Scientist: What surface does the binder cover on our target, the small CPxCG-related zinc finger protein?

Colleague: Mostly helices, where leucine, isoleucine and alanine lie among acidic side chains, plus neighbouring loops. The structures and the effect of every edit are computed, not measured.

Scientist: The target sequence is: MAQDSDDGPSVPIVCDQCETTARVPLPELAETLEGHNDRLHDGEERAVVDPAVADSLADLIADDLGLLDGA

The starting nanobody, numbered sequentially rather than by an antibody scheme, is: QVQLQESGGGLVAAGGSLRLSCAASGNVLILVVMGWYRQAPGKERELVASITRRGRTGYADSVKGRFTISRDNAKNTVYLAMASLKPEDTAVYYCAAVTMLRLLRARDNPEAFGYWGQGTQVTVSS

Predicted starting complex, target first:
Amino acid sequence: MAQDSDDGPSVPIVCDQCETTARVPLPELAETLEGHNDRLHDGEERAVVDPAVADSLADLIADDLGLLDGA
Amino acid sequence: QVQLQESGGGLVAAGGSLRLSCAASGNVLILVVMGWYRQAPGKERELVASITRRGRTGYADSVKGRFTISRDNAKNTVYLAMASLKPEDTAVYYCAAVTMLRLLRARDNPEAFGYWGQGTQVTVSS
Repeated sequence: MAQDSDDGPSVPIVCDQCETTARVPLPELAETLEGHNDRLHDGEERAVVDPAVADSLADLIADDLGLLDGA
Repeated sequence: QVQLQESGGGLVAAGGSLRLSCAASGNVLILVVMGWYRQAPGKERELVASITRRGRTGYADSVKGRFTISRDNAKNTVYLAMASLKPEDTAVYYCAAVTMLRLLRARDNPEAFGYWGQGTQVTVSS
């Protein structure tokens, strides 16, 4: 784990079915979720961003993608 | 699995109003952004309006001030209120939704939304 200061925030993920939690750097988030779901859940989206932060993160990403009007 | 079902389309005179609904069912908790696209004959599908679960919204310039997107999280339903309709708004309107994983991949995949309804026709007569 060499990189840090430019990594951005780490994001909590959970999978209730596997009873696992982890924190994942934002740049690795999609790959980590997809890999877990493919390996353990046949592609079903069982591992997700922790609901406590999911909606806020979605706002930020959607805004960055140009899907939202400015604040 | 997620299913999206649109309703509320139809024929309306120019200057009129119409309200579209999109009900989501199935594993709806994974949907973080929903929206409306439209496609007129011979044209590319275009994003009309988006809404996040927390209620942040975005609109295409061509509809700002005339269309309002809203959602009822308890019903898992998104609405598009369309006012001051013009013949140029004639199109098939599609409800669309995206999961967090799909949203994260959107830069690499031009089709950001992963779930789509079957579409509802809106026709605005002059």

Is there any binding penalty from asparagine in place of Leu101, glutamate in place of Leu103, lysine in place of Leu104 and lysine in place of Arg107?

Colleague: Yes, a large predicted penalty, and no reliable pose. Those CDR3 leucines cover target residues including Ala30, Ile61 and Leu65. Polar replacements probably suit that greasy surface poorly.

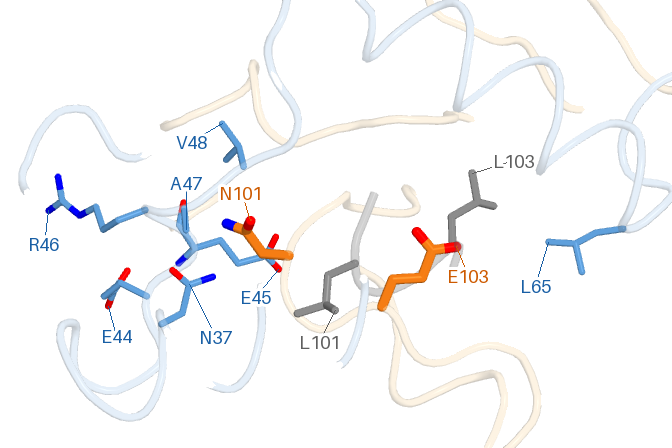
Glutamate in place of Leu103 and asparagine in place of Leu101, overlaid on the earlier pose near target Glu45 and Leu65, with old side chains gray, new ones orange and target residues blue. The close-ups each come from a single predicted structure, whose polar contacts are dashed; the discussion ignores those that don't recur across predictions.

Scientist: Do methionine in place of Val32, threonine in place of Ser50, lysine in place of Thr52 and lysine in place of Arg54 hurt binding?

Colleague: Yes, they hurt predicted binding. In CDR2, Lys52 gains a salt bridge to target Asp63, but hydrogen bonds to target Ser56, Asp59, Leu67 and Asp69 disappear. The new charge pairing apparently cannot compensate.

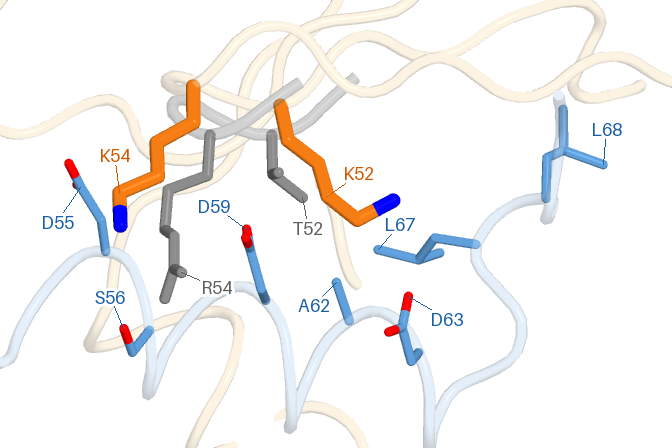
Lysine in place of Thr52 and of Arg54, near target Ser56, Asp59 and Asp63.

Scientist: Is affinity lost or gained with tyrosine in place of Arg53, phenylalanine in place of Tyr59, glutamate in place of Leu103 and histidine in place of Arg105?

Colleague: Much predicted affinity is lost, and the pose is uncertain. Both arginines form salt bridges in the working design, to target Asp55 and Glu34. Removing them while adding an acid plausibly disagrees with this acidic target.

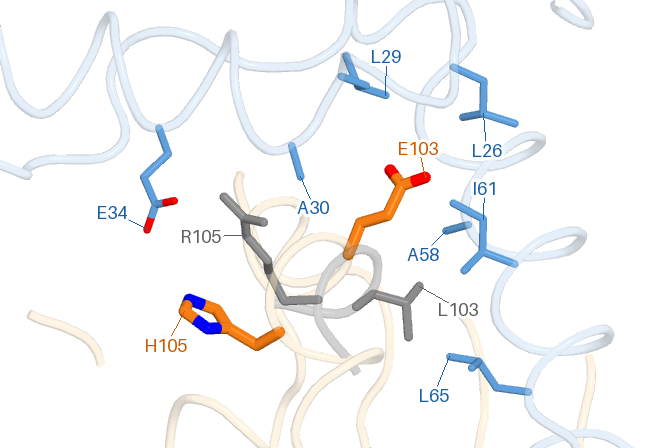
Glutamate in place of Leu103 and histidine in place of Arg105, overlaid on the earlier pose near target Glu34 and Ile61.

Scientist: What affinity change is expected from alanine in place of Val32, tyrosine in place of Arg53, threonine in place of Leu101 and asparagine in place of Arg107?

Colleague: A predicted decrease. Salt bridges to target Asp55 and Asp64 go. The smaller Ala32 only grazes target Ala58, and Thr101 keeps target Glu34 but loses Ala30 and Glu45.

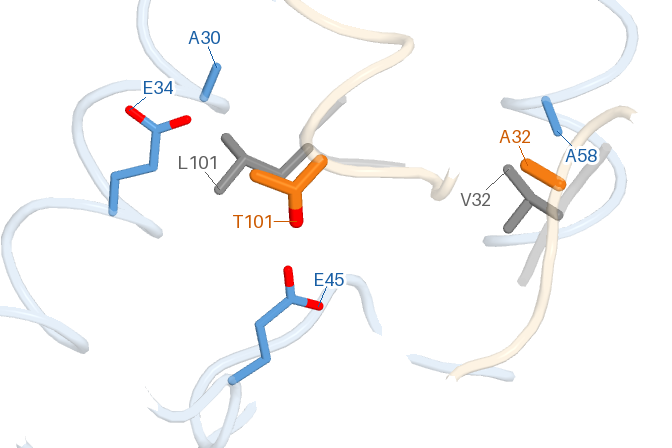
Threonine in place of Leu101 and alanine in place of Val32, near target Glu34 and Ala58.

Scientist: Is binding worse or better with lysine in place of Arg56, serine in place of Gly58, tyrosine in place of Leu103 and glutamine in place of Leu104?

Colleague: Much worse in the prediction, with no dependable pose. Both leucines ordinarily meet target Ile61, and Arg56 links target Asp63 and Asp69, so several supports change together.

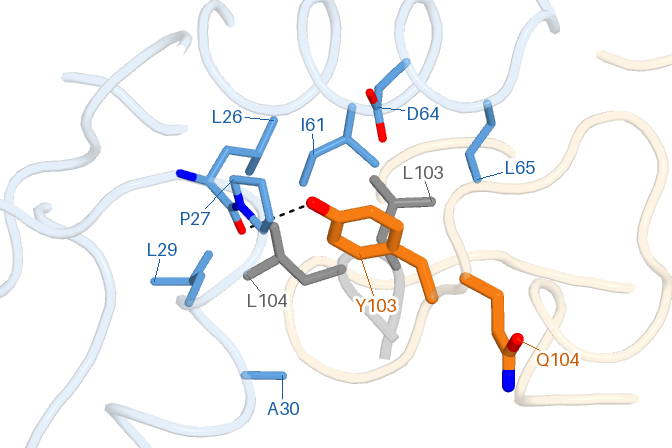
Tyrosine in place of Leu103 and glutamine in place of Leu104, near target Leu29, Ile61 and Leu65.

Scientist: Any penalty from tyrosine in place of Thr52, proline in place of Leu103, alanine in place of Arg105 and leucine in place of Arg107?

Colleague: Yes, a heavy predicted one, again without a trustworthy pose. The edits remove Thr52's hydrogen bond to target Asp59 and the arginines' salt bridges, and proline may distort CDR3.

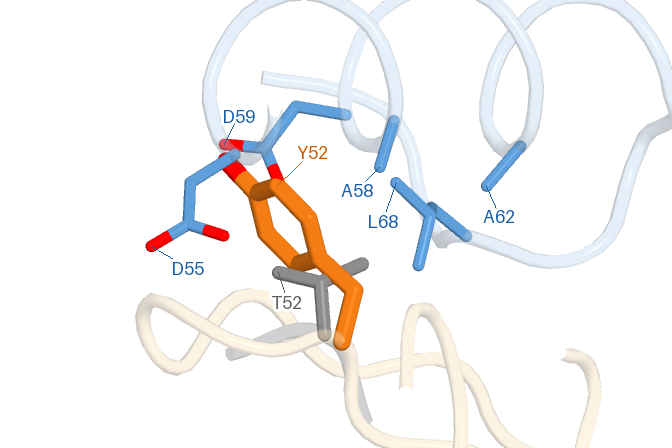
Tyrosine in place of Thr52, overlaid on the earlier pose near target Asp59 and Leu68.

Scientist: Do leucine in place of Ile30, isoleucine in place of Leu101, leucine in place of Arg107 and methionine in place of Glu111 hurt binding?

Colleague: No, they help predicted binding, and this candidate becomes the working design. Leu30 in CDR1 settles against target Glu45, Ile101 reaches target Leu33, and Leu107 trades a salt bridge for packing against target Ile61 and Leu65. Met111 makes no lasting contact. Better nonpolar coverage may explain the gain, though no edit is isolated.

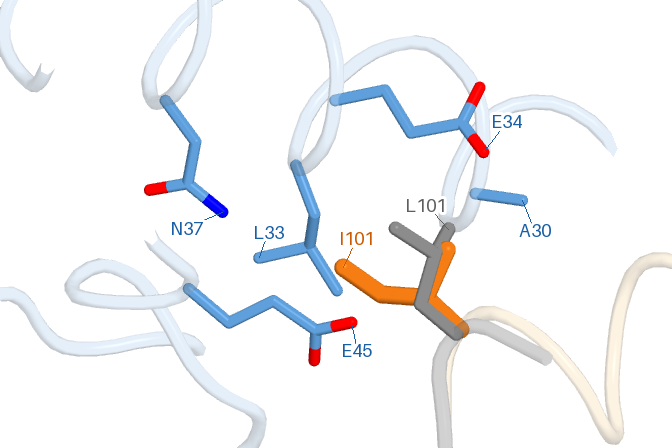
Isoleucine in place of Leu101, near target Leu33, Glu34 and Glu45.

Scientist: Is affinity lost or gained with threonine in place of Val32, leucine in place of Ser50, asparagine in place of Thr57 and arginine in place of Tyr59?

Colleague: Neither, in the prediction, so the working design stays. Asn57 and Arg59 keep their backbone bonds to target Asp69, which need no particular side chain. Arg59 adds a salt bridge there, perhaps offsetting losses such as Ser50's bond to target Leu67.

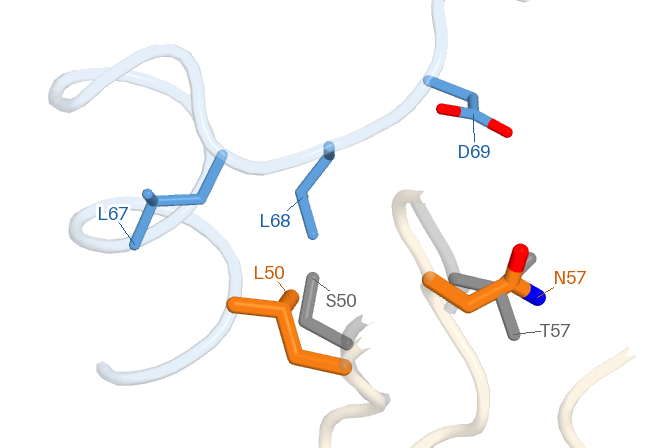
Asparagine in place of Thr57 and leucine in place of Ser50, near target Leu67 and Asp69.

Scientist: What change is expected from lysine in place of Arg56, leucine in place of Gly58, valine in place of Ile101 and serine in place of Leu103?

Colleague: A steep drop in predicted affinity, with the pose unresolved. Valine and serine probably leave gaps over target Leu33 and Ile61, while Leu58 adds bulk beside the target's Leu67 to Asp69 loop.

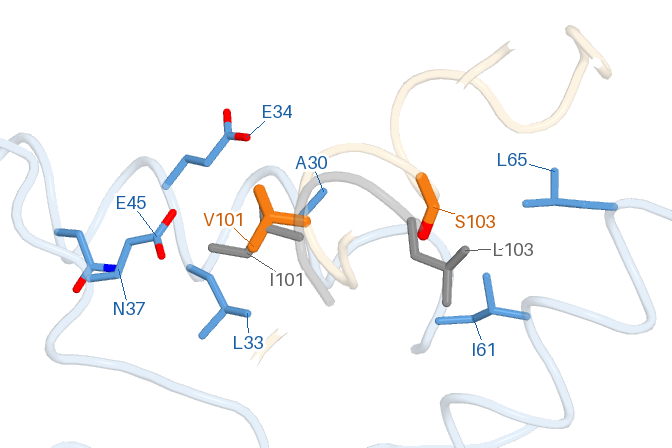
Valine in place of Ile101 and serine in place of Leu103, near target Leu33 and Ile61.

Scientist: Is binding worse or better with arginine in place of Thr52, serine in place of Gly58, serine in place of Tyr59 and glycine in place of Arg105?

Colleague: Far worse, as modelled. Arg52 pairs with target Asp59 and Asp63, but the salt bridge to target Glu34 vanishes. Ser58 bonds to target Asp69 while binder positions 56, 57 and 59 let go of it, suggesting a disturbed fit.

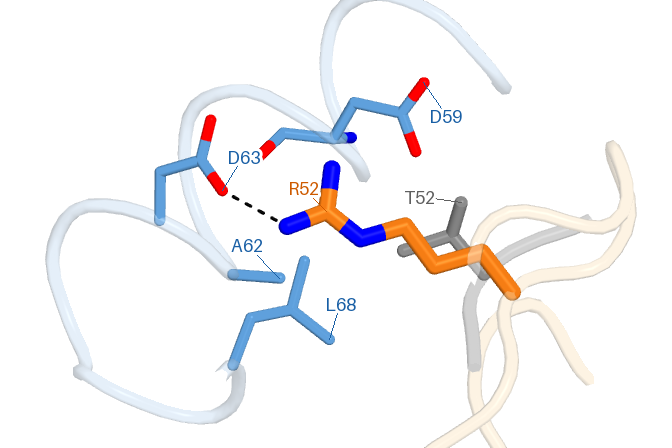
Arginine in place of Thr52, near target Asp59 and Asp63.

Scientist: Any penalty from glycine in place of Leu30, aspartate in place of Ser50, serine in place of Thr57 and phenylalanine in place of Leu103?

Colleague: Yes, a large computed penalty. Gly30 loses target Glu45, and CDR2's hydrogen bonds to target Leu67 and Asp69 disappear. Phe103 still covers target Ala58 and Ile61 but leaves Leu65 for Ala62 and Leu67.

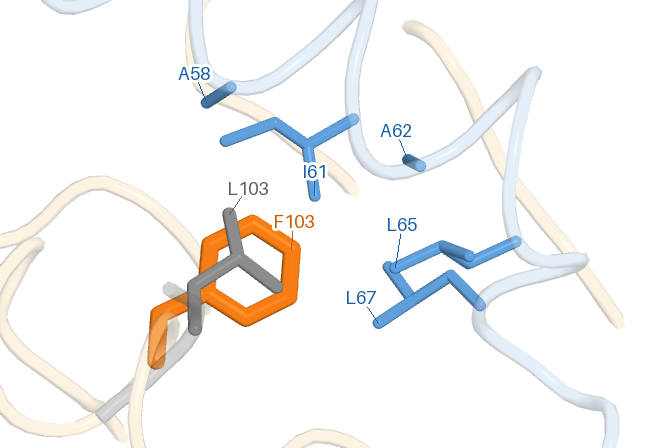
Phenylalanine in place of Leu103, near target Ile61, Ala62 and Leu67.

Scientist: Do valine in place of Ser50, phenylalanine in place of Met100, histidine in place of Ile101 and asparagine in place of Arg105 hurt binding?

Colleague: Yes, they hurt predicted binding badly. Phe100 extends to target Leu29 and Ile61, but His101 abandons target Leu33, Glu34 and Glu45, and Asn105 loses the Glu34 salt bridge. Wider packing apparently cannot cover those losses.

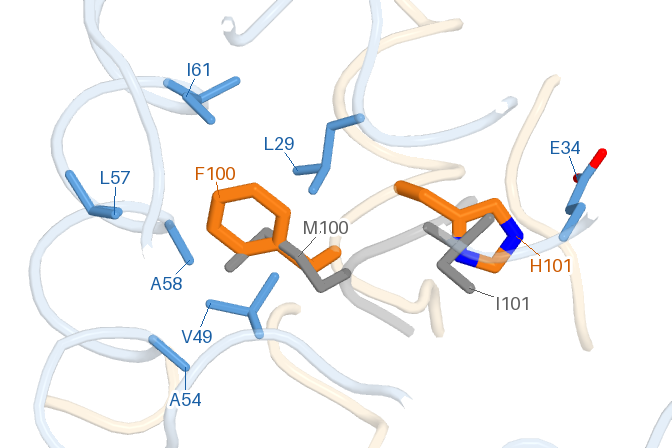
Phenylalanine in place of Met100 and histidine in place of Ile101, near target Leu29, Glu34 and Ile61.

Scientist: Is affinity lost or gained with tyrosine in place of Ser50, asparagine in place of Gly58, histidine in place of Tyr59 and lysine in place of Arg105?

Colleague: Predicted affinity falls sharply, although Lys105 preserves the bridge to target Glu34. Tyr50 and Asn58 bond to the backbone of target Leu67 and Leu68, while CDR2's bonds to target Asp69 break. The added bulk may displace that loop.

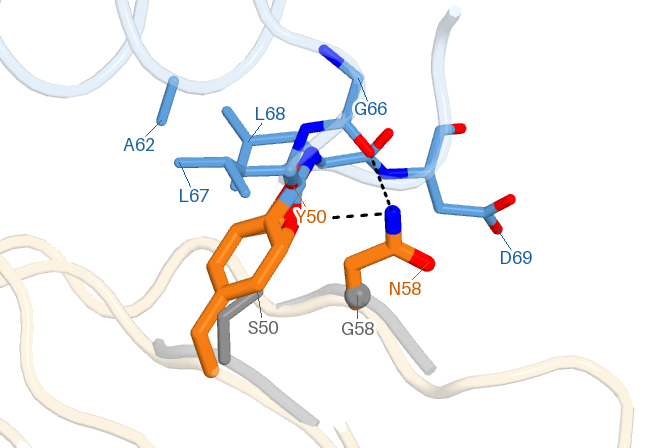
Asparagine in place of Gly58 and tyrosine in place of Ser50, near target Leu67, Leu68 and Asp69.

Scientist: What change is expected from valine in place of Leu30, glycine in place of Val32, tyrosine in place of Gly58 and leucine in place of Phe113?

Colleague: A large decrease in predicted affinity. The shortened CDR1 residues merely brush target Glu45 and Ala58, and Leu103 loses target Leu65. Tyr58 adds packing along target Leu67 to Asp69, without rescuing the candidate.

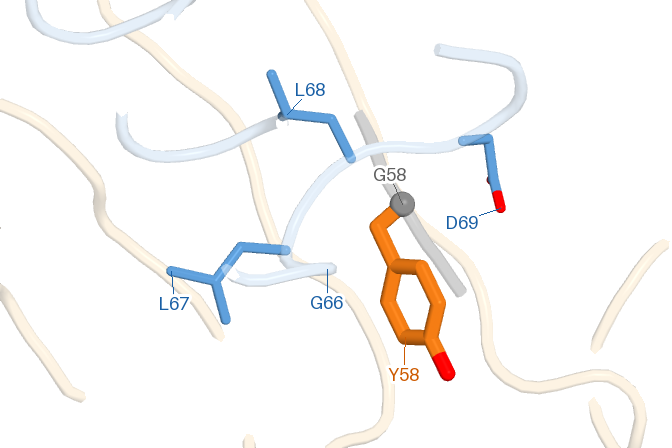
Tyrosine in place of Gly58, near target Leu67, Leu68 and Asp69.

Scientist: Is binding worse or better with phenylalanine in place of Leu30, serine in place of Tyr59, glutamate in place of Leu103 and methionine in place of Phe113?

Colleague: Worse, the prediction says. Phe30 keeps target Glu45, and Ser59 keeps its bond to target Asp69. Glu103 bonds to target Ala62's backbone but loses Leu65, and putting a charge on that nonpolar patch is probably costly.

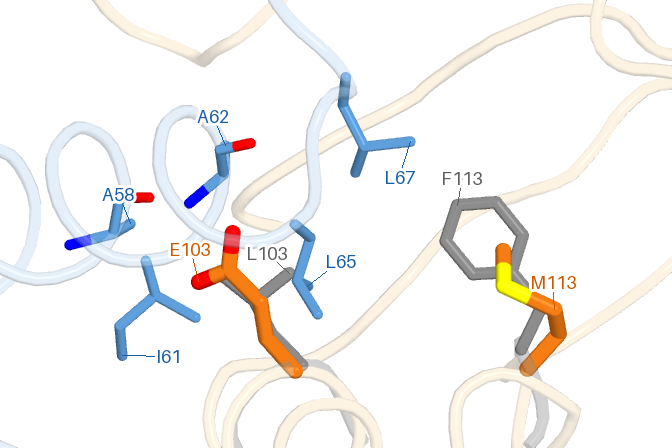
Glutamate in place of Leu103 and methionine in place of Phe113, near target Ile61, Ala62 and Leu67.

Scientist: Any penalty from threonine in place of Met100, isoleucine in place of Leu104, histidine in place of Arg105 and aspartate in place of Ala106?

Colleague: Yes, a severe predicted penalty. CDR3 largely disengages: Thr100, His105 and Asp106 make no lasting contact, and Ile104 only skims target Leu65. The original residues span target helices from Leu29 to Leu65.

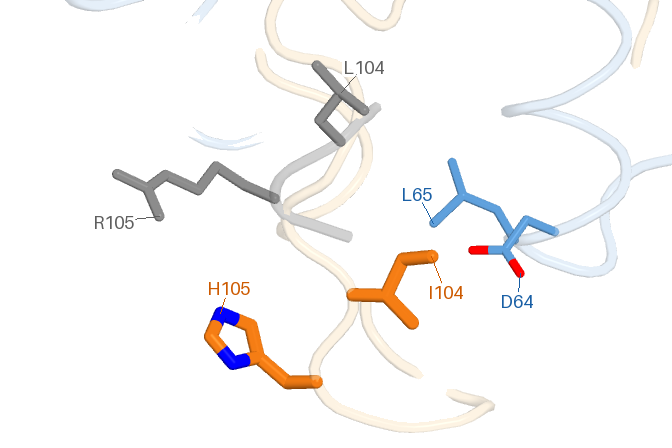
Isoleucine in place of Leu104 and histidine in place of Arg105, with the old binder overlaid on the new pose near target Asp64 and Leu65.

Scientist: Do leucine in place of Arg54, alanine in place of Val98, glycine in place of Asn109 and proline in place of Ala112 hurt binding?

Colleague: No, they help predicted binding, giving a new working design. Leu54 still lies against target Asp55 and Asp59, but without arginine's hydrogen bond or salt bridge. The other three make little or no contact. The contacts don't explain this gain; a change in CDR3's shape might.

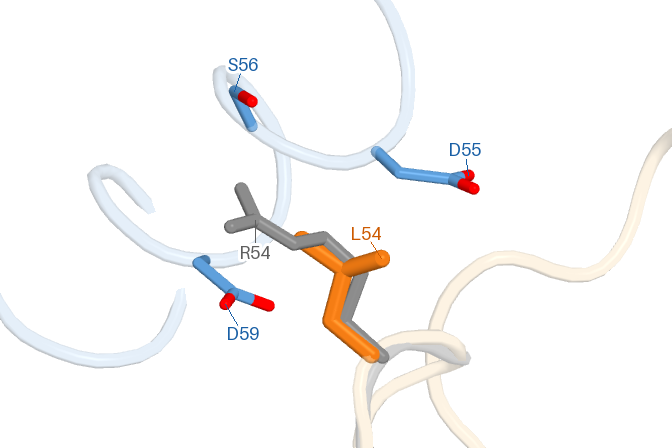
Leucine in place of Arg54, near target Asp55, Ser56 and Asp59.

Scientist: Is affinity lost or gained with glutamate in place of Leu54, glutamine in place of Gly58, phenylalanine in place of Ile101 and tyrosine in place of Leu107?

Colleague: A great deal of predicted affinity is lost. Glu54 sits near target Asp55 and Asp59, which likely repel it. Phe101 loses target Leu33, and Ser50's bond to target Leu67 goes, though Tyr107 gains one to target Asp64.

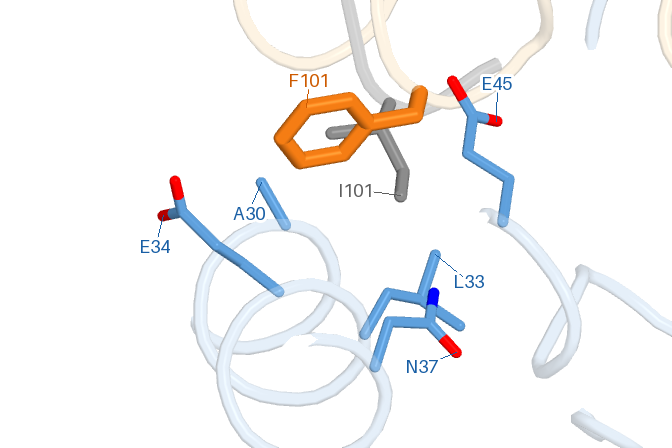
Phenylalanine in place of Ile101, near target Ala30, Leu33 and Glu34.

Scientist: What change is expected from tyrosine in place of Arg56, tryptophan in place of Met100, glutamine in place of Leu104 and tyrosine in place of Arg105?

Colleague: A large decrease in modelled affinity. Trp100 packs more widely, but salt bridges to target Asp63 and Glu34 disappear, and Gln104 swaps packing on target Leu29 and Ile61 for bonds to the target backbone. That seems a poor exchange.

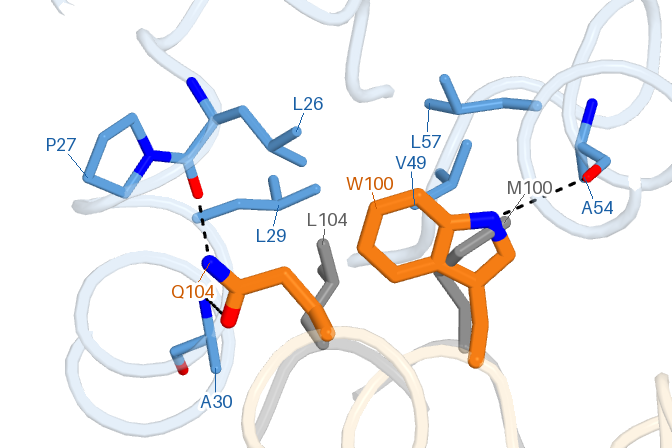
Tryptophan in place of Met100 and glutamine in place of Leu104, near target Leu26, Leu29 and Ala54.

Scientist: Which design comes out best?

Colleague: The one carrying Leu30, Leu54, Ala98, Ile101, Leu107, Gly109, Met111 and Pro112. It has a confidently modelled interface and far better predicted binding than the start.

Its sequence is: QVQLQESGGGLVAAGGSLRLSCAASGNVLLLVVMGWYRQAPGKERELVASITRLGRTGYADSVKGRFTISRDNAKNTVYLAMASLKPEDTAVYYCAAATMIRLLRALDGPMPFGYWGQGTQVTVSS

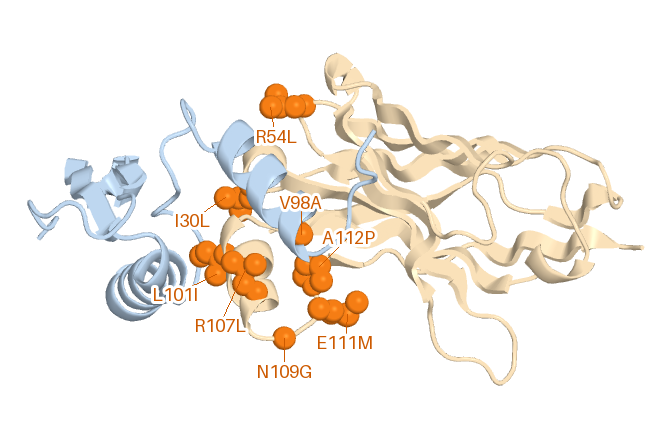
The final complex, with the target pale blue, the binder pale orange and side chains differing from the start as orange spheres.

Scientist: So what does this target want from a binder?

Colleague: The predictions favor nonpolar CDR3 side chains over the target's helices: Met100, Ile101, Leu103, Leu104 and Leu107, supported by Leu30 and Val32 in CDR1. Around them, Arg53, Arg56 and Arg105 pair with target Asp55, Asp63 and Glu34. In CDR2, small Thr52 bonds to target Asp59, Gly58 leaves room for the target's loop, and positions 57 and 59 hold target Asp69 through their backbones.

They disfavor polar replacements in the nonpolar patch, acids facing the target's acids, and extra bulk at binder position 58. Every candidate replacing Leu103 or Arg105 fares worse, though always alongside other edits. Still, a salt bridge is not always needed, since both predicted gains come with leucine replacing an arginine.